# Nanobody substitutions against TsaA

The target is the tRNA-Thr(GGU) m(6)t(6)A37 methyltransferase TsaA from the Terrabacteria group, possibly a single domain of it.

Target sequence: MKDIKIQAIATVLKNEGQATIVLDEKYRQALLGLAGFSHLQMIWWAHEFDEPEMREITVMPAPYKKGPAEMGIFATRSPIRPNLLALSTVQVEAIDFDKGRLTVSGCDAHEGTPVLDLKPYTPSEDRIENPVVPEWCSHWPKSVETTGDFDWASEFNF

Starting nanobody, numbered sequentially rather than by an antibody scheme: QVQLVESGGGLVQAGGSLRLSCAASGITLSRYIVGWYRQAPGKERELVAGIIVINGTTYYADSVKGRFTISRDNAKNTVYLQMNSLKPEDTAVYYCAAFSPMRYSERYWGQGTQVTVSS

Computed backbone of the complex, before any changes:
């Protein structure tokens, strides 16, 4: 297979409980038209796990307490995976178009994290009205708005 | 209350050895990716060695391969860094860290221990 090259378009800064996505100057114009979308899909690189030995992991033993004894990485949201692509749905708090800065909430990325892409959340592409999940995770929250009140620590073996 | 406490640092002559220890409380280290990092004055923190909890694989920065060995003792909830053939370039504050392989925001750092290698 051919190598694929991706370059970061922004960097995350953390500021008193909020994250700021700071775009490289050459991508600032790519924000045109983003006003009015309340949510974005943020694609970022989990660079803190970017080691060859971590990227070779494709199977994980029992990552969830109620889940299977073995799971392939693609059935998980683990940051450890062949390509360290992470996907977060974030709420837009503010956009400074002149400086290319977005203030967002709902993001796990740390200070200095490379951002690879941004897409607007649109219901026509992103919302599934009646998704089906395996029984072992059927008790998980049904939307991002309720995920903060859920005891996630009790769901993981790792 | 989660704590990672490093020990075993100090002053050593070039060519000498030290063993660092990282003792954890409030978490079980065998459920985390555990690593040693170091930061020399005026430089960024860099990886030294790590243990991947998922498969037990160890990994090392090129600059320490063959000289340093990371190991763990699960019964003591402790990770070690055996540092042999020390060089003045190894002088730094050494930090222990633990990262969740599943929950990206869950990570812990120790306060560090000074290692000084004199020529």

All structures and binding effects here are computed estimates, untested by experiment.

## Mutant 1

Q: Is the starting nanobody with I52F, F99Y, M102S and R107I worth synthesizing for tighter predicted binding?

A: No, it is predicted to bind worse. In CDR3, serine at 102 keeps the target's F156 and F158 but cannot reach M60, P63, Y64 or S78 as methionine does. Isoleucine at 107 forfeits a salt bridge to target E48. The new aromatics gain no partners. The starting sequence remains the working design.

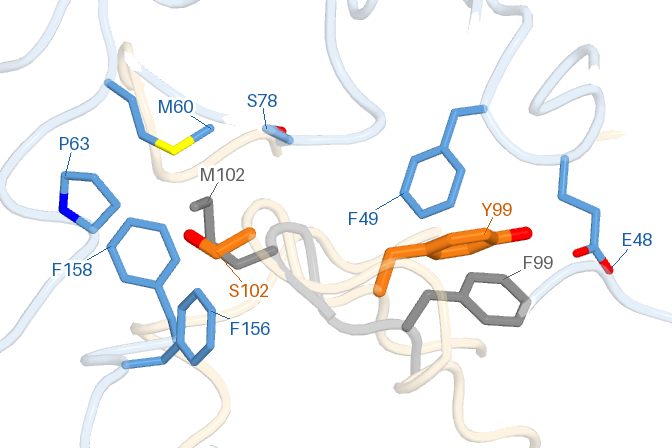
M102S and F99Y near target F49, M60 and F158, with old side chains gray, new ones orange and target residues blue. Here and below, any dashes link polar atoms that lie close in one sampled model; the description keeps to bonds found in a majority of the models.

## Mutant 2

Q: If N55L, Y59T, M102L and S105V were the only differences from the working design, would predicted binding stay the same?

A: No, it is expected to decrease. Leucine at 55 gains the target's I57 and P61, and valine at 105 meets D108. However, the branched leucine at 102 loses target M60 and Y64, and threonine at 59 loses M54 while hydrogen bonding to E53. These nonpolar losses may outweigh the gains.

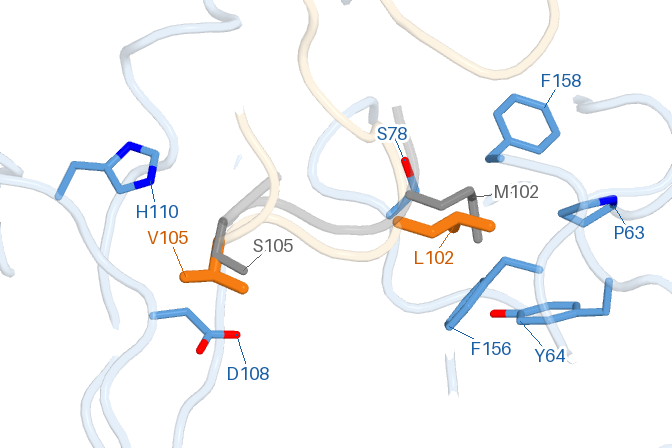
M102L and S105V with target P63, Y64, D108 and F156.

## Mutant 3

Q: True or false: relative to the working design, R31K, N55F, F99R and S100N together favor binding in the model.

A: True, predicted binding improves. In CDR2, phenylalanine at 55 covers the target's nonpolar I57, M60 and P61, where asparagine only grazes I57. The binder's R99 and N100 hydrogen bond to the backbones of target E48 and F158, respectively. K31 in CDR1 avoids arginine's close approach to the like-charged target K65. Any of these may help, and all carry into the new working design.

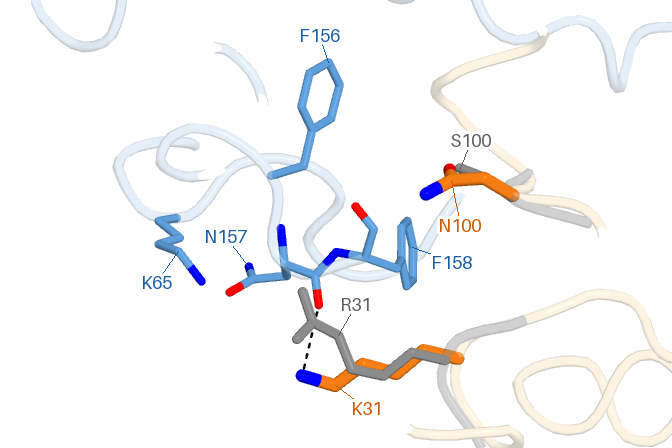
R31K and S100N with target K65, N157 and F158.

## Mutant 4

Q: Imagine the working design with Y59R, M102F and Y104M. How would its predicted affinity compare?

A: It would be far lower. The model cannot place this mutant reliably, so its contacts are unknown. The replaced side chains serve separate target patches: Y59 at E51, E53 and M54, M102 around M60 and F156, and Y104 around W44 and P79. Disturbing them together may remove too much support.

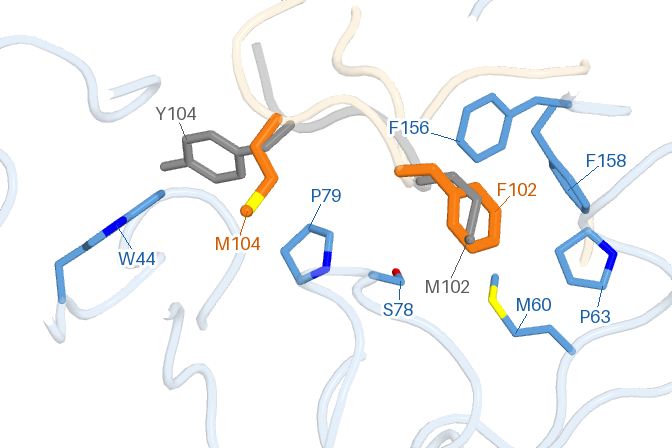
M102F and Y104M with target W44, M60, P79 and F156.

## Mutant 5

Q: Do I33N, I54Y, Y104A and R107K damage predicted binding?

A: They do, severely. Asparagine at 33 only brushes the target's F49, M54 and I80, a greasy patch that isoleucine contacts well. Alanine at 104 retains just P79 from tyrosine's broad footprint. Lysine at 107 preserves the salt bridge to target E48, and tyrosine at 54 adds M60, so the stripped surfaces are likelier causes.

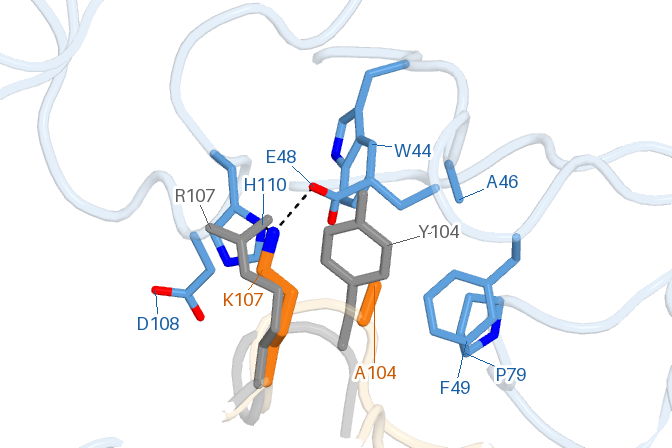
Y104A and R107K with target W44, E48, P79 and H110.

## Mutant 6

Q: Judge the mutant carrying I52A, P101V and S105Y: does predicted binding drop?

A: No, it holds about steady. Valine at 101 keeps the backbone hydrogen bond to target S78 and adds I80, while alanine at 52 largely withdraws from M54. Tyrosine at 105 meets target D108, as serine does. Small gains and losses may cancel, and the working design is unchanged.

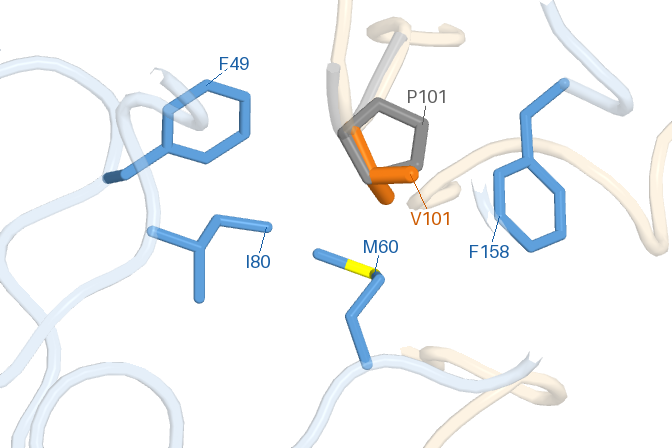
P101V with target I80 and F158.

## Mutant 7

Q: Is the mutant with K31R, F55D and R99F worth making for tighter predicted binding?

A: No, it is expected to bind far worse. Aspartate at 55 abandons the target's I57, M60 and P61, a surface ill suited to a charge. Phenylalanine at 99 trades the hydrogen bond to target E48 for contact with F49, and arginine at 31 again approaches K65. Much of what mutant 3 introduces is undone.

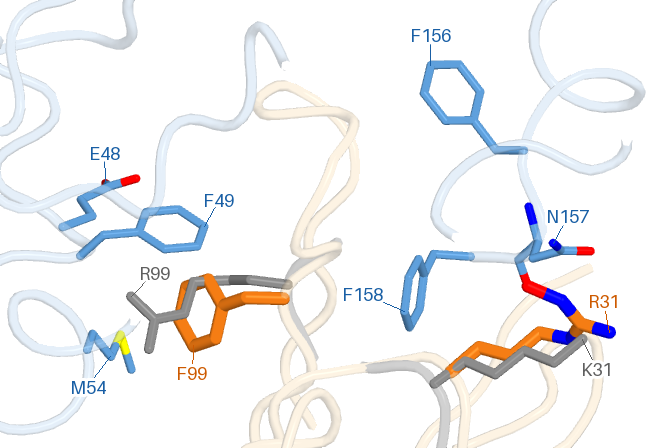
K31R and R99F with target E48, F49 and N157.

## Mutant 8

Q: With only K31L, N100S and Y104F changed, would predicted binding match the working design?

A: No, it would decrease. Leucine at 31 cannot donate lysine's hydrogen bond to the target's N157 backbone. Phenylalanine at 104 loses target A46 and H110, including the backbone bond to H110. Serine at 100 still bonds to target F158, making it the least likely cause.

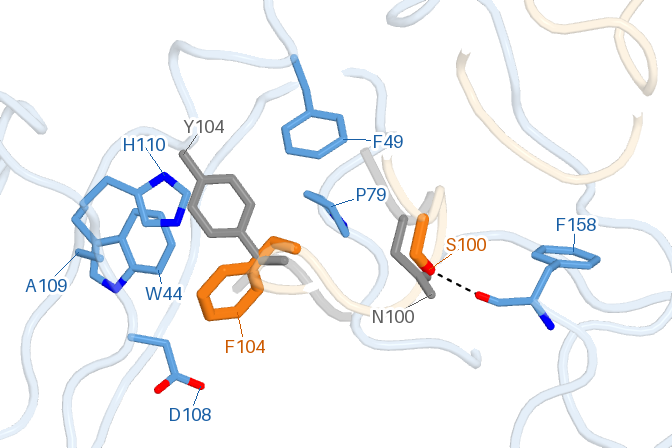
Y104F and N100S with target W44, H110 and F158.

## Mutant 9

Q: True or false: I33F, F55L, R99L and Y104F favor predicted binding over the working design.

A: False; they are predicted to disfavor it strongly. Leucine at 99 touches target F49 but gives up the hydrogen bond to E48, and the bulkier phenylalanine at 33 loses I80. Positions 55 and 104 keep nearly the same partners. The contacts only partly explain so large a fall.

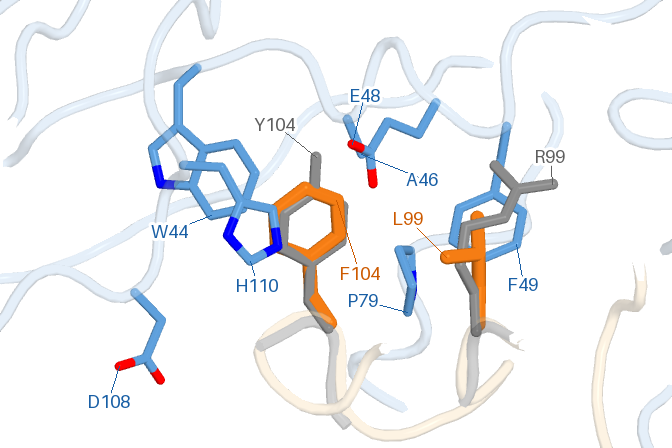
Y104F and R99L with target W44, E48, F49 and H110.

## Mutant 10

Q: Imagine a version differing from the working design by I33V, T57L and Y104N. How would its modeled affinity compare?

A: It would be higher. Asparagine at 104 sheds much of tyrosine's footprint, but keeps the target's W44 and the H110 backbone bond, and adds a hydrogen bond to the D108 backbone. Leucine at 57 gains target I57, while valine at 33 keeps F49 and M54 but loses I80. The binder's R99 now forms a salt bridge with target E48. The polar gains may compensate for the smaller rings and chains. This becomes the working design.

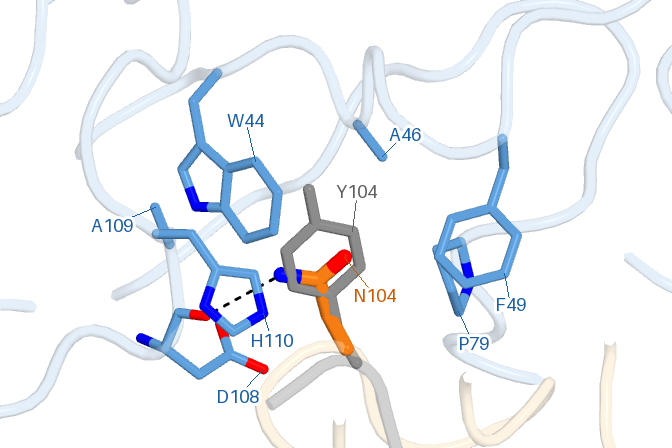
Y104N with target W44, D108 and H110.

## Mutant 11

Q: Do G56D, N104Y and S105R harm predicted binding?

A: They don't; it is about the same. Tyrosine at 104 regains its broad footprint but loses asparagine's bond to target D108. Arginine at 105 forms a salt bridge with D108, while the binder's R99 loses its own with E48. Position 56 stays clear of the target. The exchanges appear to balance, and none is kept.

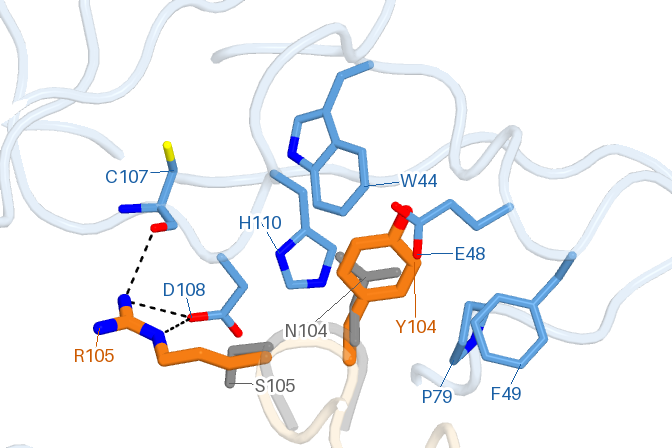
N104Y and S105R with target W44, C107, D108 and H110.

## Mutant 12

Q: Judge the combination I54V, R103L and R107K: does modeled binding drop?

A: Yes, it drops. Each new side chain is shorter and reaches less of the target: valine at 54 only skims F158, leucine at 103 loses A153, and lysine at 107 loses the E48 salt bridge. Lysine keeps that bridge in mutant 5, so its reach seems to depend on its surroundings.

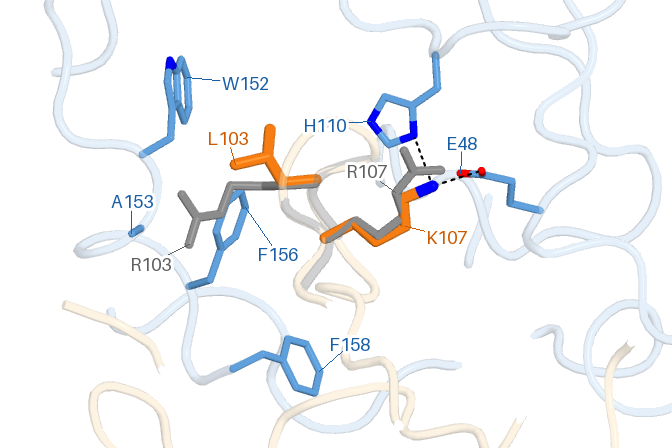
R103L and R107K with target E48, A153 and F156.

## Mutant 13

Q: For tighter predicted binding, is the mutant with K31R, T58S, M102L and R103I worth synthesizing?

A: No, it probably binds worse. Leucine at 102 loses the target's M60, T76 and S78, again suggesting that methionine's long, flexible chain fits better. Isoleucine at 103 loses target A153, and the binder's N100 loses its bond to F158. Arginine at 31 gains backbone bonds to target P61 and A62, apparently not enough. Position 58 stays peripheral.

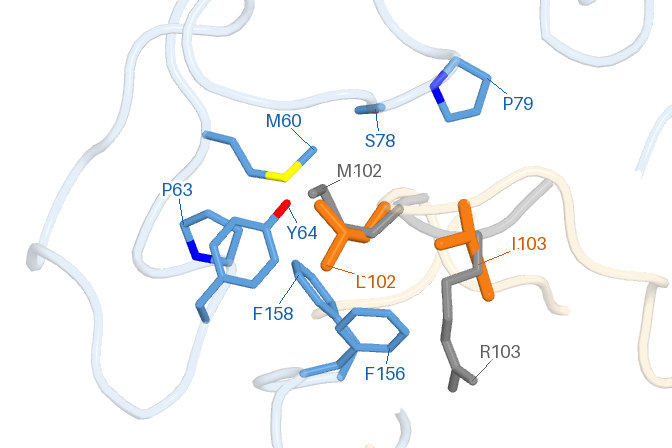
M102L and R103I with target M60, S78 and F156.

## Mutant 14

Q: If F55R, L57G and R103K were the only changes, would predicted binding remain the same?

A: No, it would fall sharply. Arginine at 55 leaves the target's M60 and P61 and hardly meets I57, while glycine at 57 loses target E53 and I57. Much of CDR2's hydrophobic contact disappears. Lysine at 103 keeps the charge but only grazes target F156, suggesting that charge alone is insufficient there.

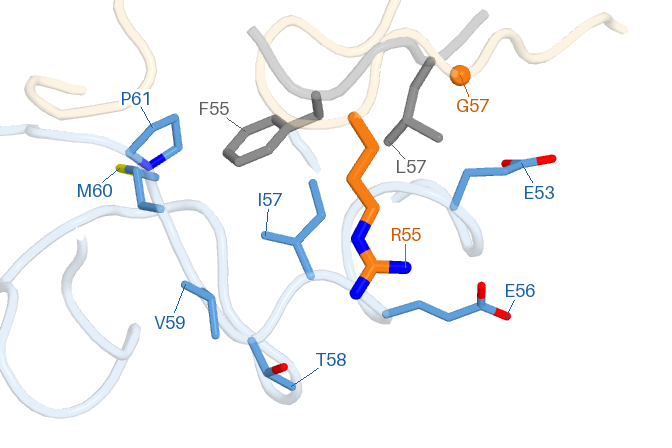
F55R and L57G with target E53, I57, M60 and P61.

## Mutant 15

Q: True or false: Y59T, M102F, S105A and R107Y improve predicted binding.

A: False; it is predicted to be far worse. Threonine at 59 hydrogen bonds to target E53 but loses tyrosine's contacts with E51 and M54. The rigid phenylalanine at 102 misses target Y64 and T76. Tyrosine at 107 hydrogen bonds to E48 but cannot pair with its charge. Position 105 remains marginal, so the other losses are likelier causes.

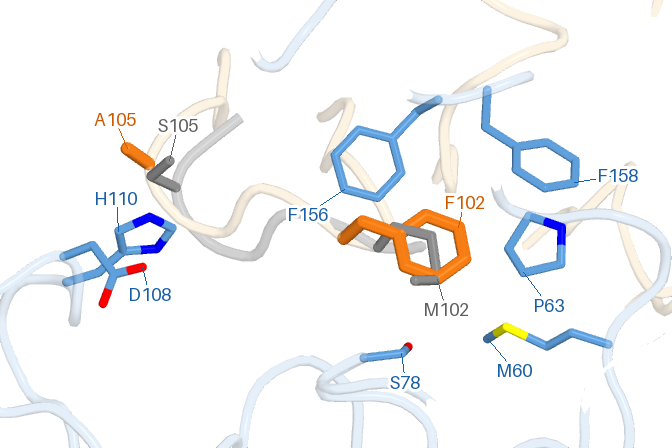
M102F and S105A with target M60, D108 and F156.

## Mutant 16

Q: Imagine the working design with V53E, S105R and E106Y. How would its predicted affinity compare?

A: It would be higher. Arginine at 105 rests against the target's acidic D108, though without a salt bridge. The binder's R103 exchanges contact with target A153 for a hydrogen bond to the F158 backbone. Positions 53 and 106 have no stable target contact before or after, so the contacts explain little of the gain. All are carried into the working design.

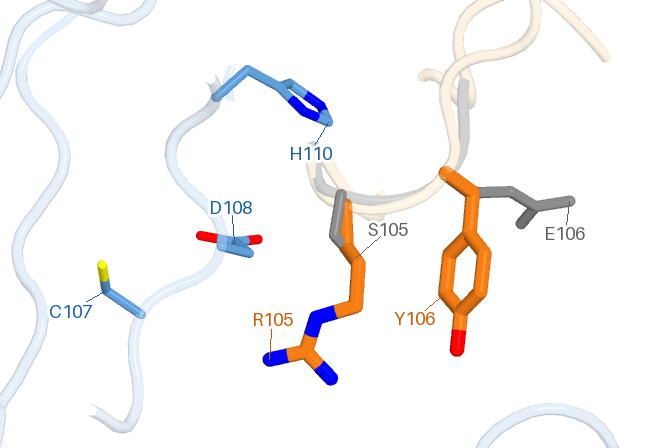
S105R and E106Y with target C107, D108 and H110.

## Mutant 17

Q: Do R99L, R103Y and R107Q damage predicted binding?

A: They do, heavily. Leucine at 99 loses target E48, and glutamine at 107 reduces the E48 salt bridge to a hydrogen bond. Tyrosine at 103 gains target W152 but loses the F158 backbone bond. Removing these arginines probably costs both charge pairing and backbone recognition.

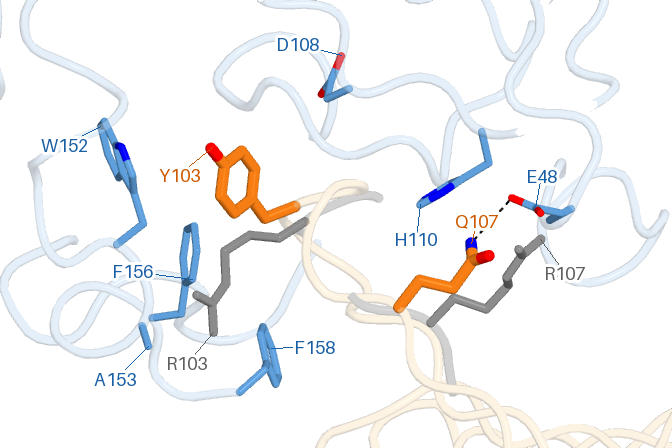
R103Y and R107Q with target E48, W152 and F158.

## What the predictions favor

The best design is mutant 16, predicted to bind far better than the start, with a confidently modeled interface. It carries R31K, I33V, V53E, N55F, T57L, F99R, S100N, Y104N, S105R and E106Y.

Final sequence: QVQLVESGGGLVQAGGSLRLSCAASGITLSKYVVGWYRQAPGKERELVAGIIEIFGLTYYADSVKGRFTISRDNAKNTVYLQMNSLKPEDTAVYYCAARNPMRNRYRYWGQGTQVTVSS

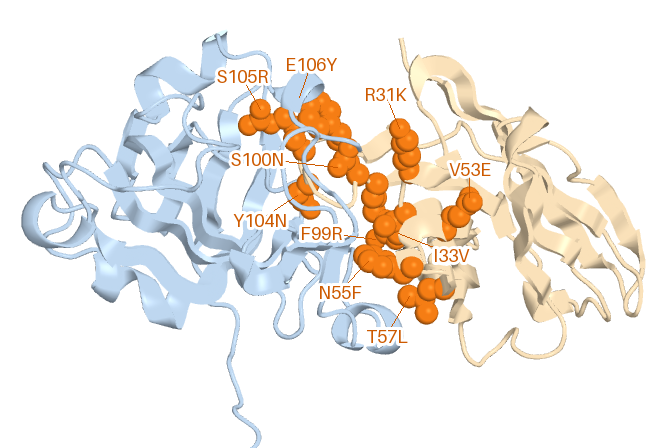
The final complex, with the target pale blue, the binder pale orange and side chains that differ from the start as orange spheres.

Substitutions always come in groups here, so single-position preferences are inferences. On the target's nonpolar surfaces, the predictions favor methionine at binder position 102, spanning M60, P63, Y64, F156 and F158, and phenylalanine at 55, covering I57, M60 and P61. Supporting binder residues are valine or isoleucine at 33, leucine at 57 and tyrosine at 59.

Around the target's E48 and D108, they favor arginines at binder positions 99 and 107, with another tolerated at 105. The binder's K31, N100 and R103 supply hydrogen bonds to the backbone of the target's C-terminal N157 and F158. Position 104 accepts asparagine or tyrosine, both of which touch target W44 and bond through the backbone to H110.

The models argue against charge at binder position 55, stripping 33 or 104 of their contacts, shrinking Y59, and replacing M102 or the arginines at 99, 103 and 107.